A minibinder for 2'-deoxynucleoside 5'-phosphate N-hydrolase 1

The target is 2'-deoxynucleoside 5'-phosphate N-hydrolase 1 from Acidobacteriota, or possibly one domain of it.

Target sequence: MRVYLACAMTNPHRDTTAVEEVLRALTASGHEVLTPHVVGEVEQASDHLLSDRELAQRDLAWLSQADCLVAEVSTPSHGVGIEVMAAVSVGKPVLAMAREEVRVSRLLAGLPGLTLARYSSPTQAVALVRAFLESIGGKA

The starting design, a 68-residue minibinder: NSDEEDREEFEREVRRLERAAEGLPEEDREEVREFIKYMRKYGGDPELRRFFLPAIKILIKQVKKLVQ

Backbone model:
Amino acid sequence: MRVYLACAMTNPHRDTTAVEEVLRALTASGHEVLTPHVVGEVEQASDHLLSDRELAQRDLAWLSQADCLVAEVSTPSHGVGIEVMAAVSVGKPVLAMAREEVRVSRLLAGLPGLTLARYSSPTQAVALVRAFLESIGGKA
Amino acid sequence: NSDEEDREEFEREVRRLERAAEGLPEEDREEVREFIKYMRKYGGDPELRRFFLPAIKILIKQVKKLVQ
């Protein structure tokens, strides 16, 4: 399955552990993650060559190819929020996941076709994503 | 000129979103303003504008639901 994995990229102190574990688990299960640069320094190396407009166009192209969107929304990001709303608007399945203790935007919560779920550990985040993909794809 | 028509629709829908958001608590209004700022930053690009327009319409519906 082609998965668009979205998370906030502007806070260098954010905890990326859950997103990294999800990326590893999806890749190990044979899914294609369209946004592998979302964590780590890989993003910086490839993104050097592109303007902000070109990066946005690339992300939209990846989103249009995706079967679903998985968004980590614990850290506010208007880019992630826009990607979530756009995916919802074209009927793509969306999982929004957040750490248990953080407030999630009311503008996102309750969007039609969006599943909002909470996690307290990276292991639980992986389990949420696997359950989500199973519910939409019937993975064999 | 379909680009000019799309730009006009984008701005019209942004103004609709601004009006709908007036009924929200301040926190949520500020969040809507931040989404608008983001979309305007890239709204000169026809492809991005085409992508944003459905998102704005979904956001208007969500905002109206929250105001009720």

The site on the target is a largely hydrophobic surface that includes Leu60, Ile82, Met85 and Leu107, with His78 alongside. Asp52, Arg53 and Gln57 form one polar edge, and a loop carrying Arg103, Ser105 and Arg106 forms another. The binder lays its second and third helices across this surface, and all mutations are in the binder. Every structure and binding verdict here comes from computation, and none from measurement.

We begin with Pro54→Leu + Leu59→Ile, which is predicted to reduce affinity sharply. Both positions are in the third helix, where Pro54 only grazes the target's Ser89 and Leu59 rests against its Met85 and Leu107. The variant cannot be placed reliably on the target, so there are no new contacts to explain the loss or assign it to either mutation. The starting design remains the current lead.

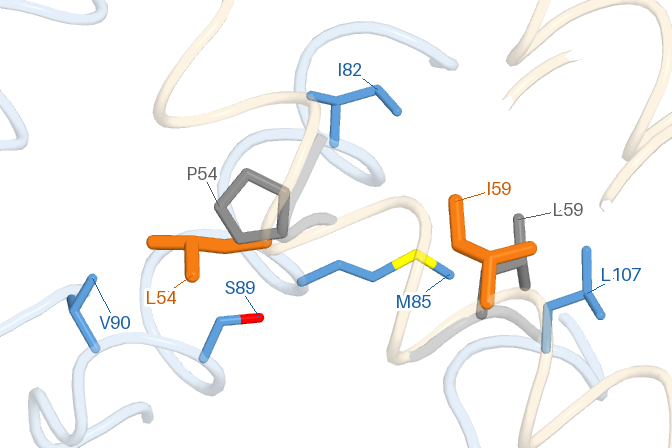
Pro54→Leu + Leu59→Ile near target Met85, Ser89 and Leu107, with old side chains in gray, new ones in orange and target residues in blue. Here and below, any dashes link polar atoms that lie close in one sampled model; the text counts only contacts that most of the models share.

If Ile58→Leu is introduced, the computed verdict is essentially no change. In the third helix, isoleucine meets the target's Ser89, while leucine also reaches its Met85, Val88 and Leu111. Elsewhere, binder Tyr38 loses touch with target His78. The wider reach brings no net benefit, and the mutation is not kept.

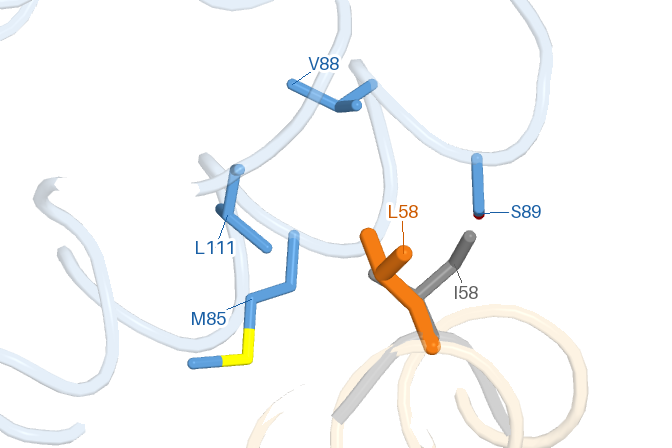
Ile58→Leu beside target Met85, Val88, Ser89 and Leu111.

My read on Leu48→Met is probably no real difference in predicted affinity. Near the start of the third helix, either side chain lies against the target's Ala56, Gln57 and Leu60. One medium-sized hydrophobic residue apparently serves as well as the other, and leucine stays.

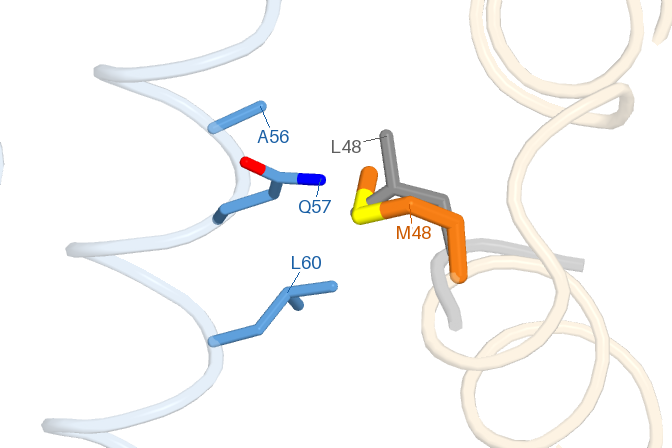
Leu48→Met beside target Ala56, Gln57 and Leu60.

If Glu31→Gly + Glu34→Arg goes ahead, the current lead is expected to be the better binder by far. In the second helix, Glu31 hydrogen-bonds to target Ser105 and leans on target Leu107, while Glu34 lies against target His78. No dependable complex emerges for the variant, which is dropped. Losing the Glu31 side chain could be responsible, as could adding positive charge near an arginine-bearing site, but this step cannot separate them.

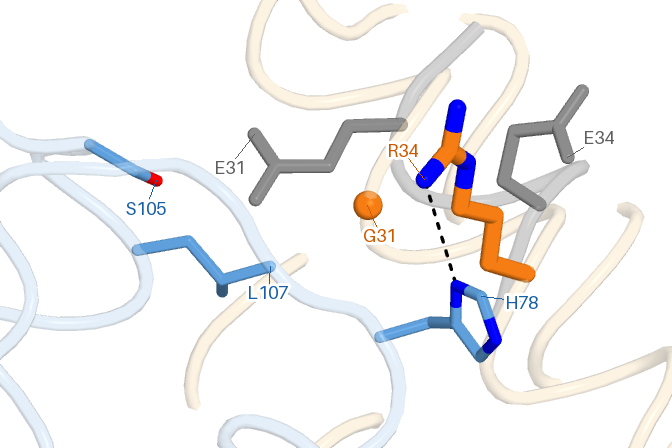
Glu31→Gly + Glu34→Arg with target His78, Ser105 and Leu107.

In the modelled complex, Asp28→Glu is affinity-neutral. The aspartate, in the second helix, forms salt bridges with the target's Arg103 and Arg106. The longer glutamate keeps the first bridge and still touches the second arginine, suggesting some latitude in how an acid meets this loop. Asp28 is retained.

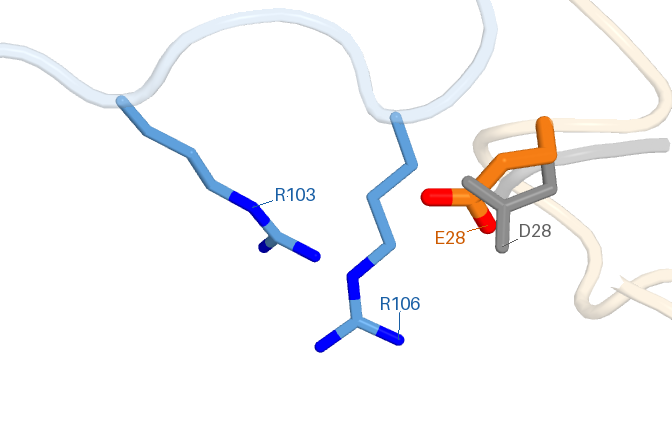
Asp28→Glu with target Arg103 and Arg106.

With Phe35→Tyr, the predicted verdict is improved binding. This second-helix ring sits in the middle of the interface, against the target's His78, Gly81, Ile82, Met85 and Leu107, and tyrosine keeps the same partners. Its hydroxyl may suit the more polar surroundings of the histidine, but no new hydrogen bond appears, and the contacts do not explain the gain. This variant becomes the current lead.

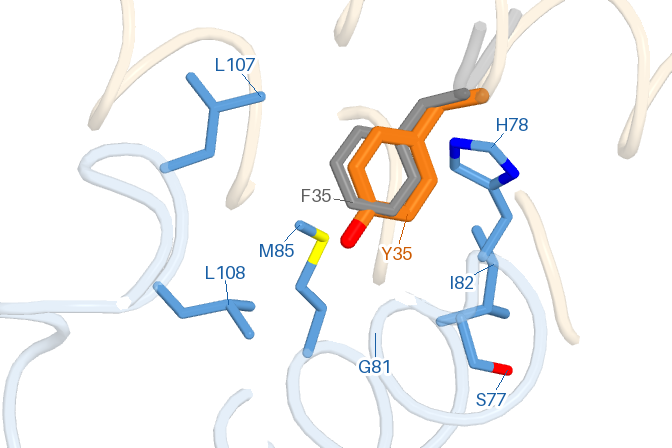
Phe35→Tyr among target His78, Gly81, Ile82, Met85 and Leu107.

I read Asp45→Ile + Ile58→Asn as a loss in predicted affinity. Asp45, in the loop between the two binding helices, touches target Arg53 and hydrogen-bonds to target Gln57. Isoleucine there touches the target's Asp52 and Arg53 but cannot make that bond. Ile58, which in the current lead meets target Met85 and Ser89, gives way to an asparagine that bonds to the Met85 backbone and touches target Leu111. Binder Gln62 also loses its hold on the target's Arg106 backbone and Leu107. A greasy residue at a polar edge and a polar one on a greasy patch could each be costly, and neither is kept.

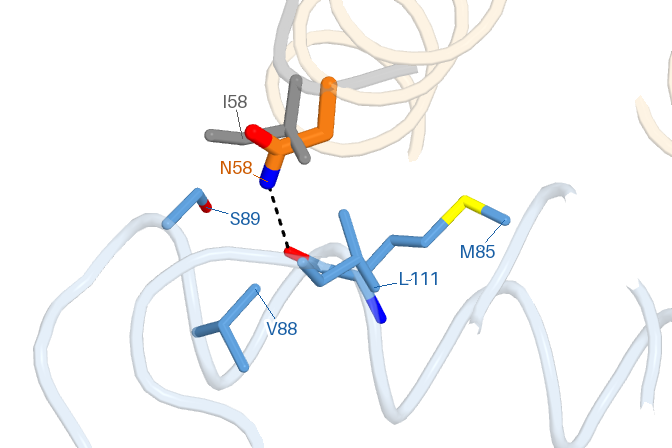
Ile58→Asn with target Met85, Val88, Ser89 and Leu111.

Against Phe51→Ile + Ala55→Tyr, the current lead is predicted to remain the better binder. In the third helix, Phe51 spreads over the target's Leu60, Leu63 and Ala86, whereas isoleucine scarcely reaches Leu60. Ala55 touches only target Met85, and tyrosine adds the target's Ile82, Ala86 and Ser89, but binder Phe52 comes away from Ile82. Perhaps the new ring cannot replace the lost one, or crowds its neighbours. The pair is discarded.

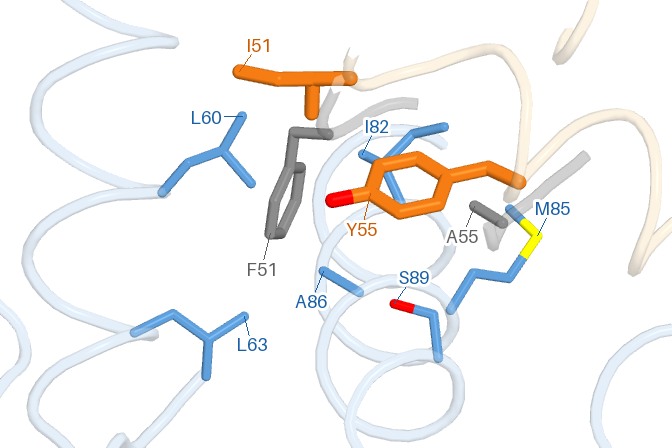
Phe51→Ile + Ala55→Tyr with target Leu60, Leu63, Ile82, Met85 and Ala86.

Glu27→Tyr is computed to be an affinity-neutral change. This second-helix position trades a salt bridge with target Arg103 for packing against the same residue. Aromatic rings often sit well on arginine, so either the exchange is even or the bridge contributes little. Glu27 stays.

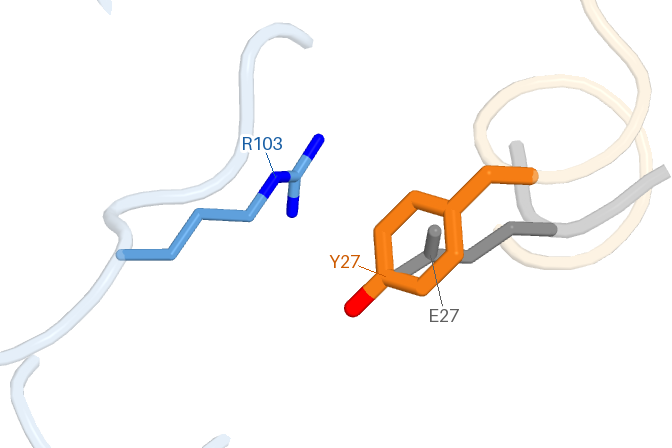
Glu27→Tyr beside target Arg103.

If Lys41→Gln is introduced, no real change in binding is expected. In the current lead, this lysine near the end of the second helix pairs with target Asp52, while glutamine finds no lasting partner. Exposed salt bridges are often worth little because water competes for both charges, which may apply here. The mutation is not carried forward.

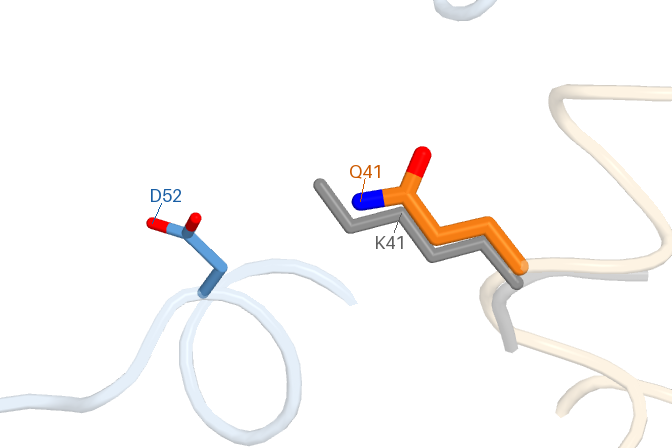
Lys41→Gln beside target Asp52.

My read on Val32→Trp is a large drop in predicted affinity. The small second-helix valine tucks against target Leu107, and with tryptophan the binder has no convincing placement. The likeliest inference is that the indole has too little room and disturbs either the interface or the binder's own helix packing. Valine stays.

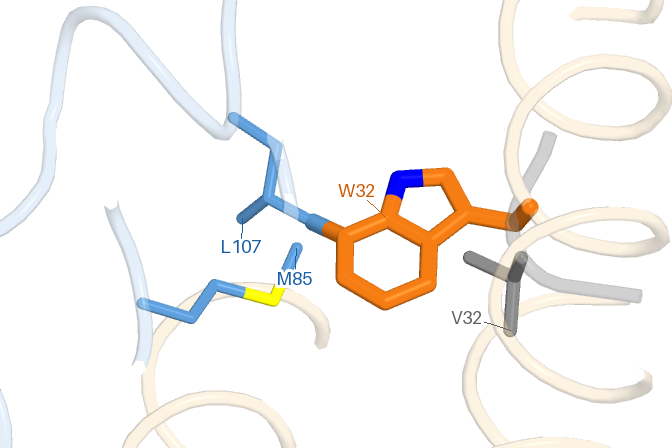
Val32→Trp with target Met85 and Leu107.

If Tyr42→His goes ahead, the current lead is predicted to be merely matched, so it stands. At the end of the second helix, tyrosine rests on target Asp52, which histidine only brushes. A hydrogen bond also appears elsewhere, from binder Lys65 to the backbone of target Gly110, without a net advantage.

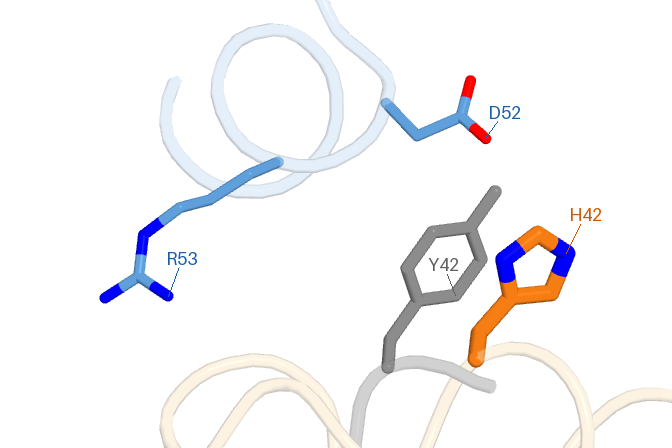
Tyr42→His with target Asp52 and Arg53.

The Tyr35→Phe + Leu66→Pro variant is modelled as strongly affinity-reducing. It removes the hydroxyl from the central ring and replaces a third-helix leucine that lies against target Arg106. No trustworthy bound structure results. The reversion undoes an earlier gain, and proline, lacking a backbone amide hydrogen, plausibly adds to the damage by breaking the end of the helix. Both are rejected.

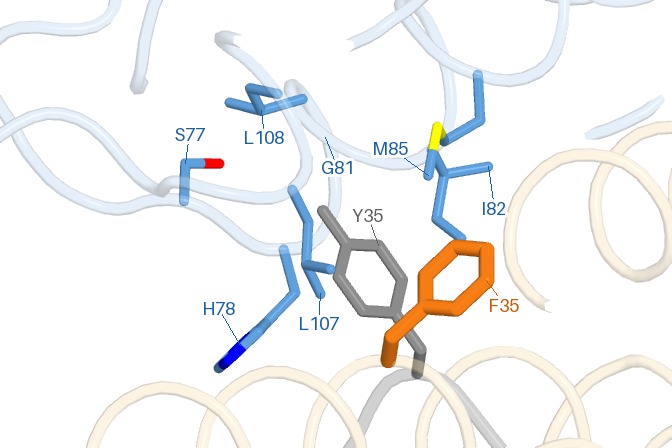
Tyr35→Phe among target His78, Gly81, Ile82, Met85 and Leu107.

For Leu59→Thr, the computed verdict is impaired binding. Leucine spans the target's Met85 and Leu107, but the shorter, more polar threonine reaches only Met85. A new contact between binder Ala55 and target Ala86 does not make up the difference. Leucine's shape and hydrophobic reach appear to matter, which would also fit the earlier loss involving isoleucine here. Leu59 is kept.

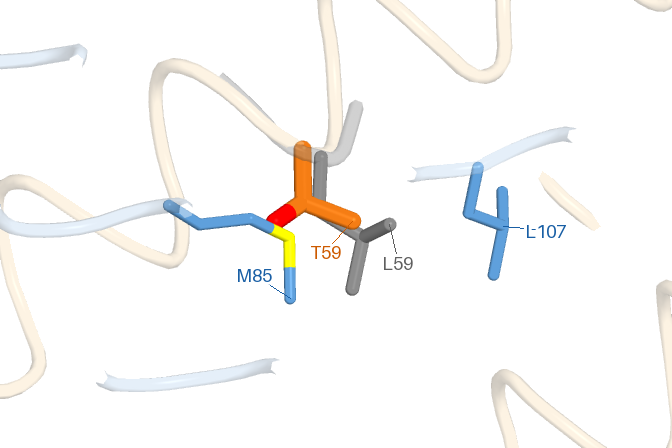
Leu59→Thr with target Met85 and Leu107.

I read Glu27→Gln as probably making no difference to predicted affinity. The salt bridge to target Arg103 dwindles to a glancing contact. Since tyrosine is also tolerated here, the charge seems dispensable, at least with binder Asp28 next door. The current lead is unchanged.

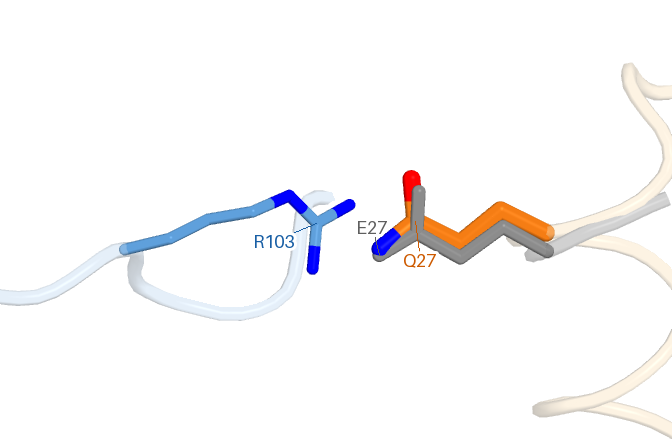
Glu27→Gln beside target Arg103.

With Glu34→Ser + Gly44→Asp, the current lead is expected to be equalled as a binder. Serine stays against target His78, as glutamate does, and adds a hydrogen bond to it. In the binder's loop, where glycine has no stable partner, aspartate forms a salt bridge with target Arg53. These polar contacts may only repay the cost of shedding water, and the pair is not adopted.

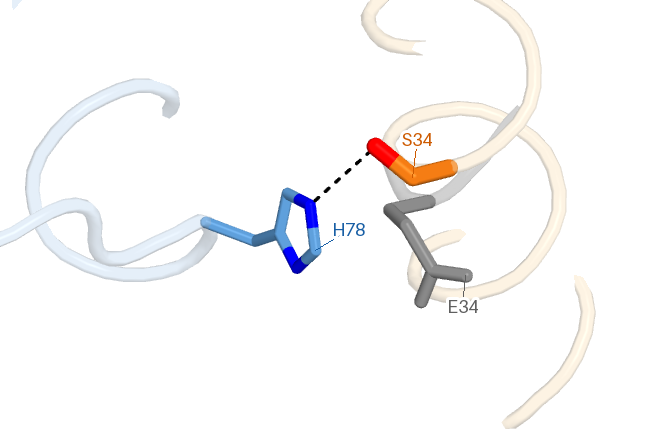
Glu34→Ser beside target His78.

Glu34→Gly + Ile58→Val is predicted to be affinity-enhancing. Glycine nearly gives up the contact with target His78, while valine keeps isoleucine's partners, target Met85 and Ser89, and adds target Val88. The compact valine may fit more neatly, but leucine also reaches Val88 without benefit, so that contact alone is no explanation. Neither mutation is tested separately, and they enter the current lead together, alongside Tyr35.

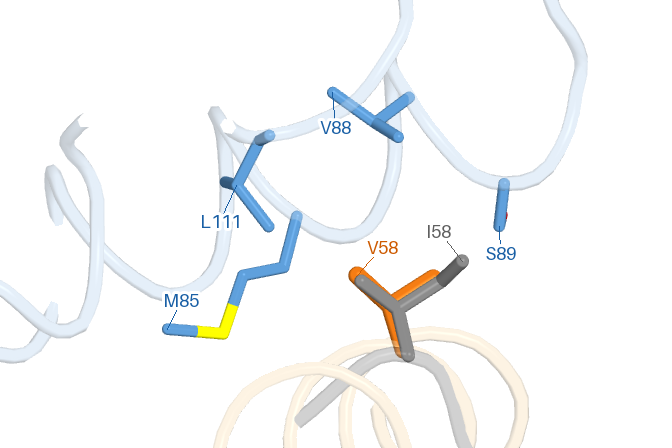
Ile58→Val with target Met85, Val88, Ser89 and Leu111.

If Tyr35→Phe + Leu66→Ser is introduced, the predicted verdict is severe impairment. The ring keeps its other partners but loses target Leu107. Leu66 now covers the target's Arg106 and Leu107, whereas serine makes only faint contact with the latter. The binder's Glu31 and Val32 also slip off Leu107, and its Asp28 no longer lies against Arg106. The grip on this target loop seems to loosen as a whole, though the blame cannot be divided cleanly. The pair is dropped.

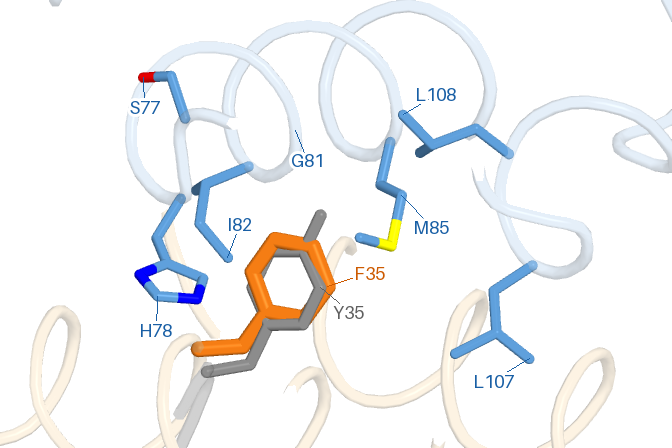
Tyr35→Phe with target His78, Ile82, Met85 and Leu107.

My read on Tyr42→Glu is probably no real change in computed affinity. Tyrosine by now only skims target Asp52, and glutamate makes no persistent contact. As with histidine, the position seems to contribute little, and the mutation is not kept.

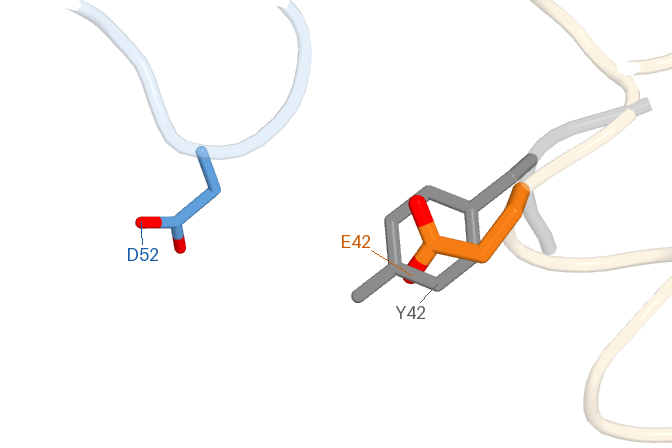
Tyr42→Glu beside target Asp52.

The best design overall carries Glu34→Gly + Phe35→Tyr + Ile58→Val. Its interface is modelled with confidence, and it is predicted to bind far better than the starting design.

Final sequence: NSDEEDREEFEREVRRLERAAEGLPEEDREEVRGYIKYMRKYGGDPELRRFFLPAIKVLIKQVKKLVQ

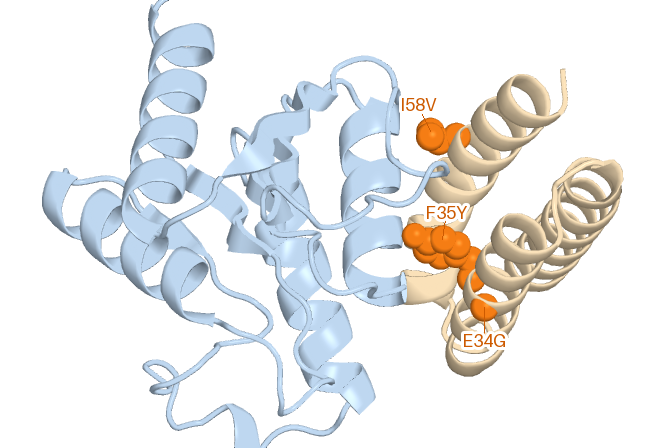
The whole final complex, with the target in pale blue, the binder in pale orange and the changes Glu34→Gly + Phe35→Tyr + Ile58→Val as orange spheres.

For this target, the predictions favor a binder that closely covers Ile82, Met85 and Leu107. On the binder, that means an aromatic ring at position 35, with tyrosine preferred to phenylalanine, a small hydrophobic residue at 32 and leucine at 59. Paired mutations suggest, less firmly, keeping Glu31, Phe51, a small Ala55 and Leu66, and combining valine at 58 with glycine at 34. The best design also retains hydrogen bonds from its Asp45 to target Gln57 and from its Gln62 to the backbone of target Arg106 and Ala109.

Binder positions 27, 28, 41, 42 and 48 tolerate the substitutions tried, and adding or removing a peripheral salt bridge makes little predicted difference. The things to avoid are bulk at 32 and a short polar residue at 59, and probably also a polar residue at 58, proline or serine at 66, and other changes that uncover the target's Leu107.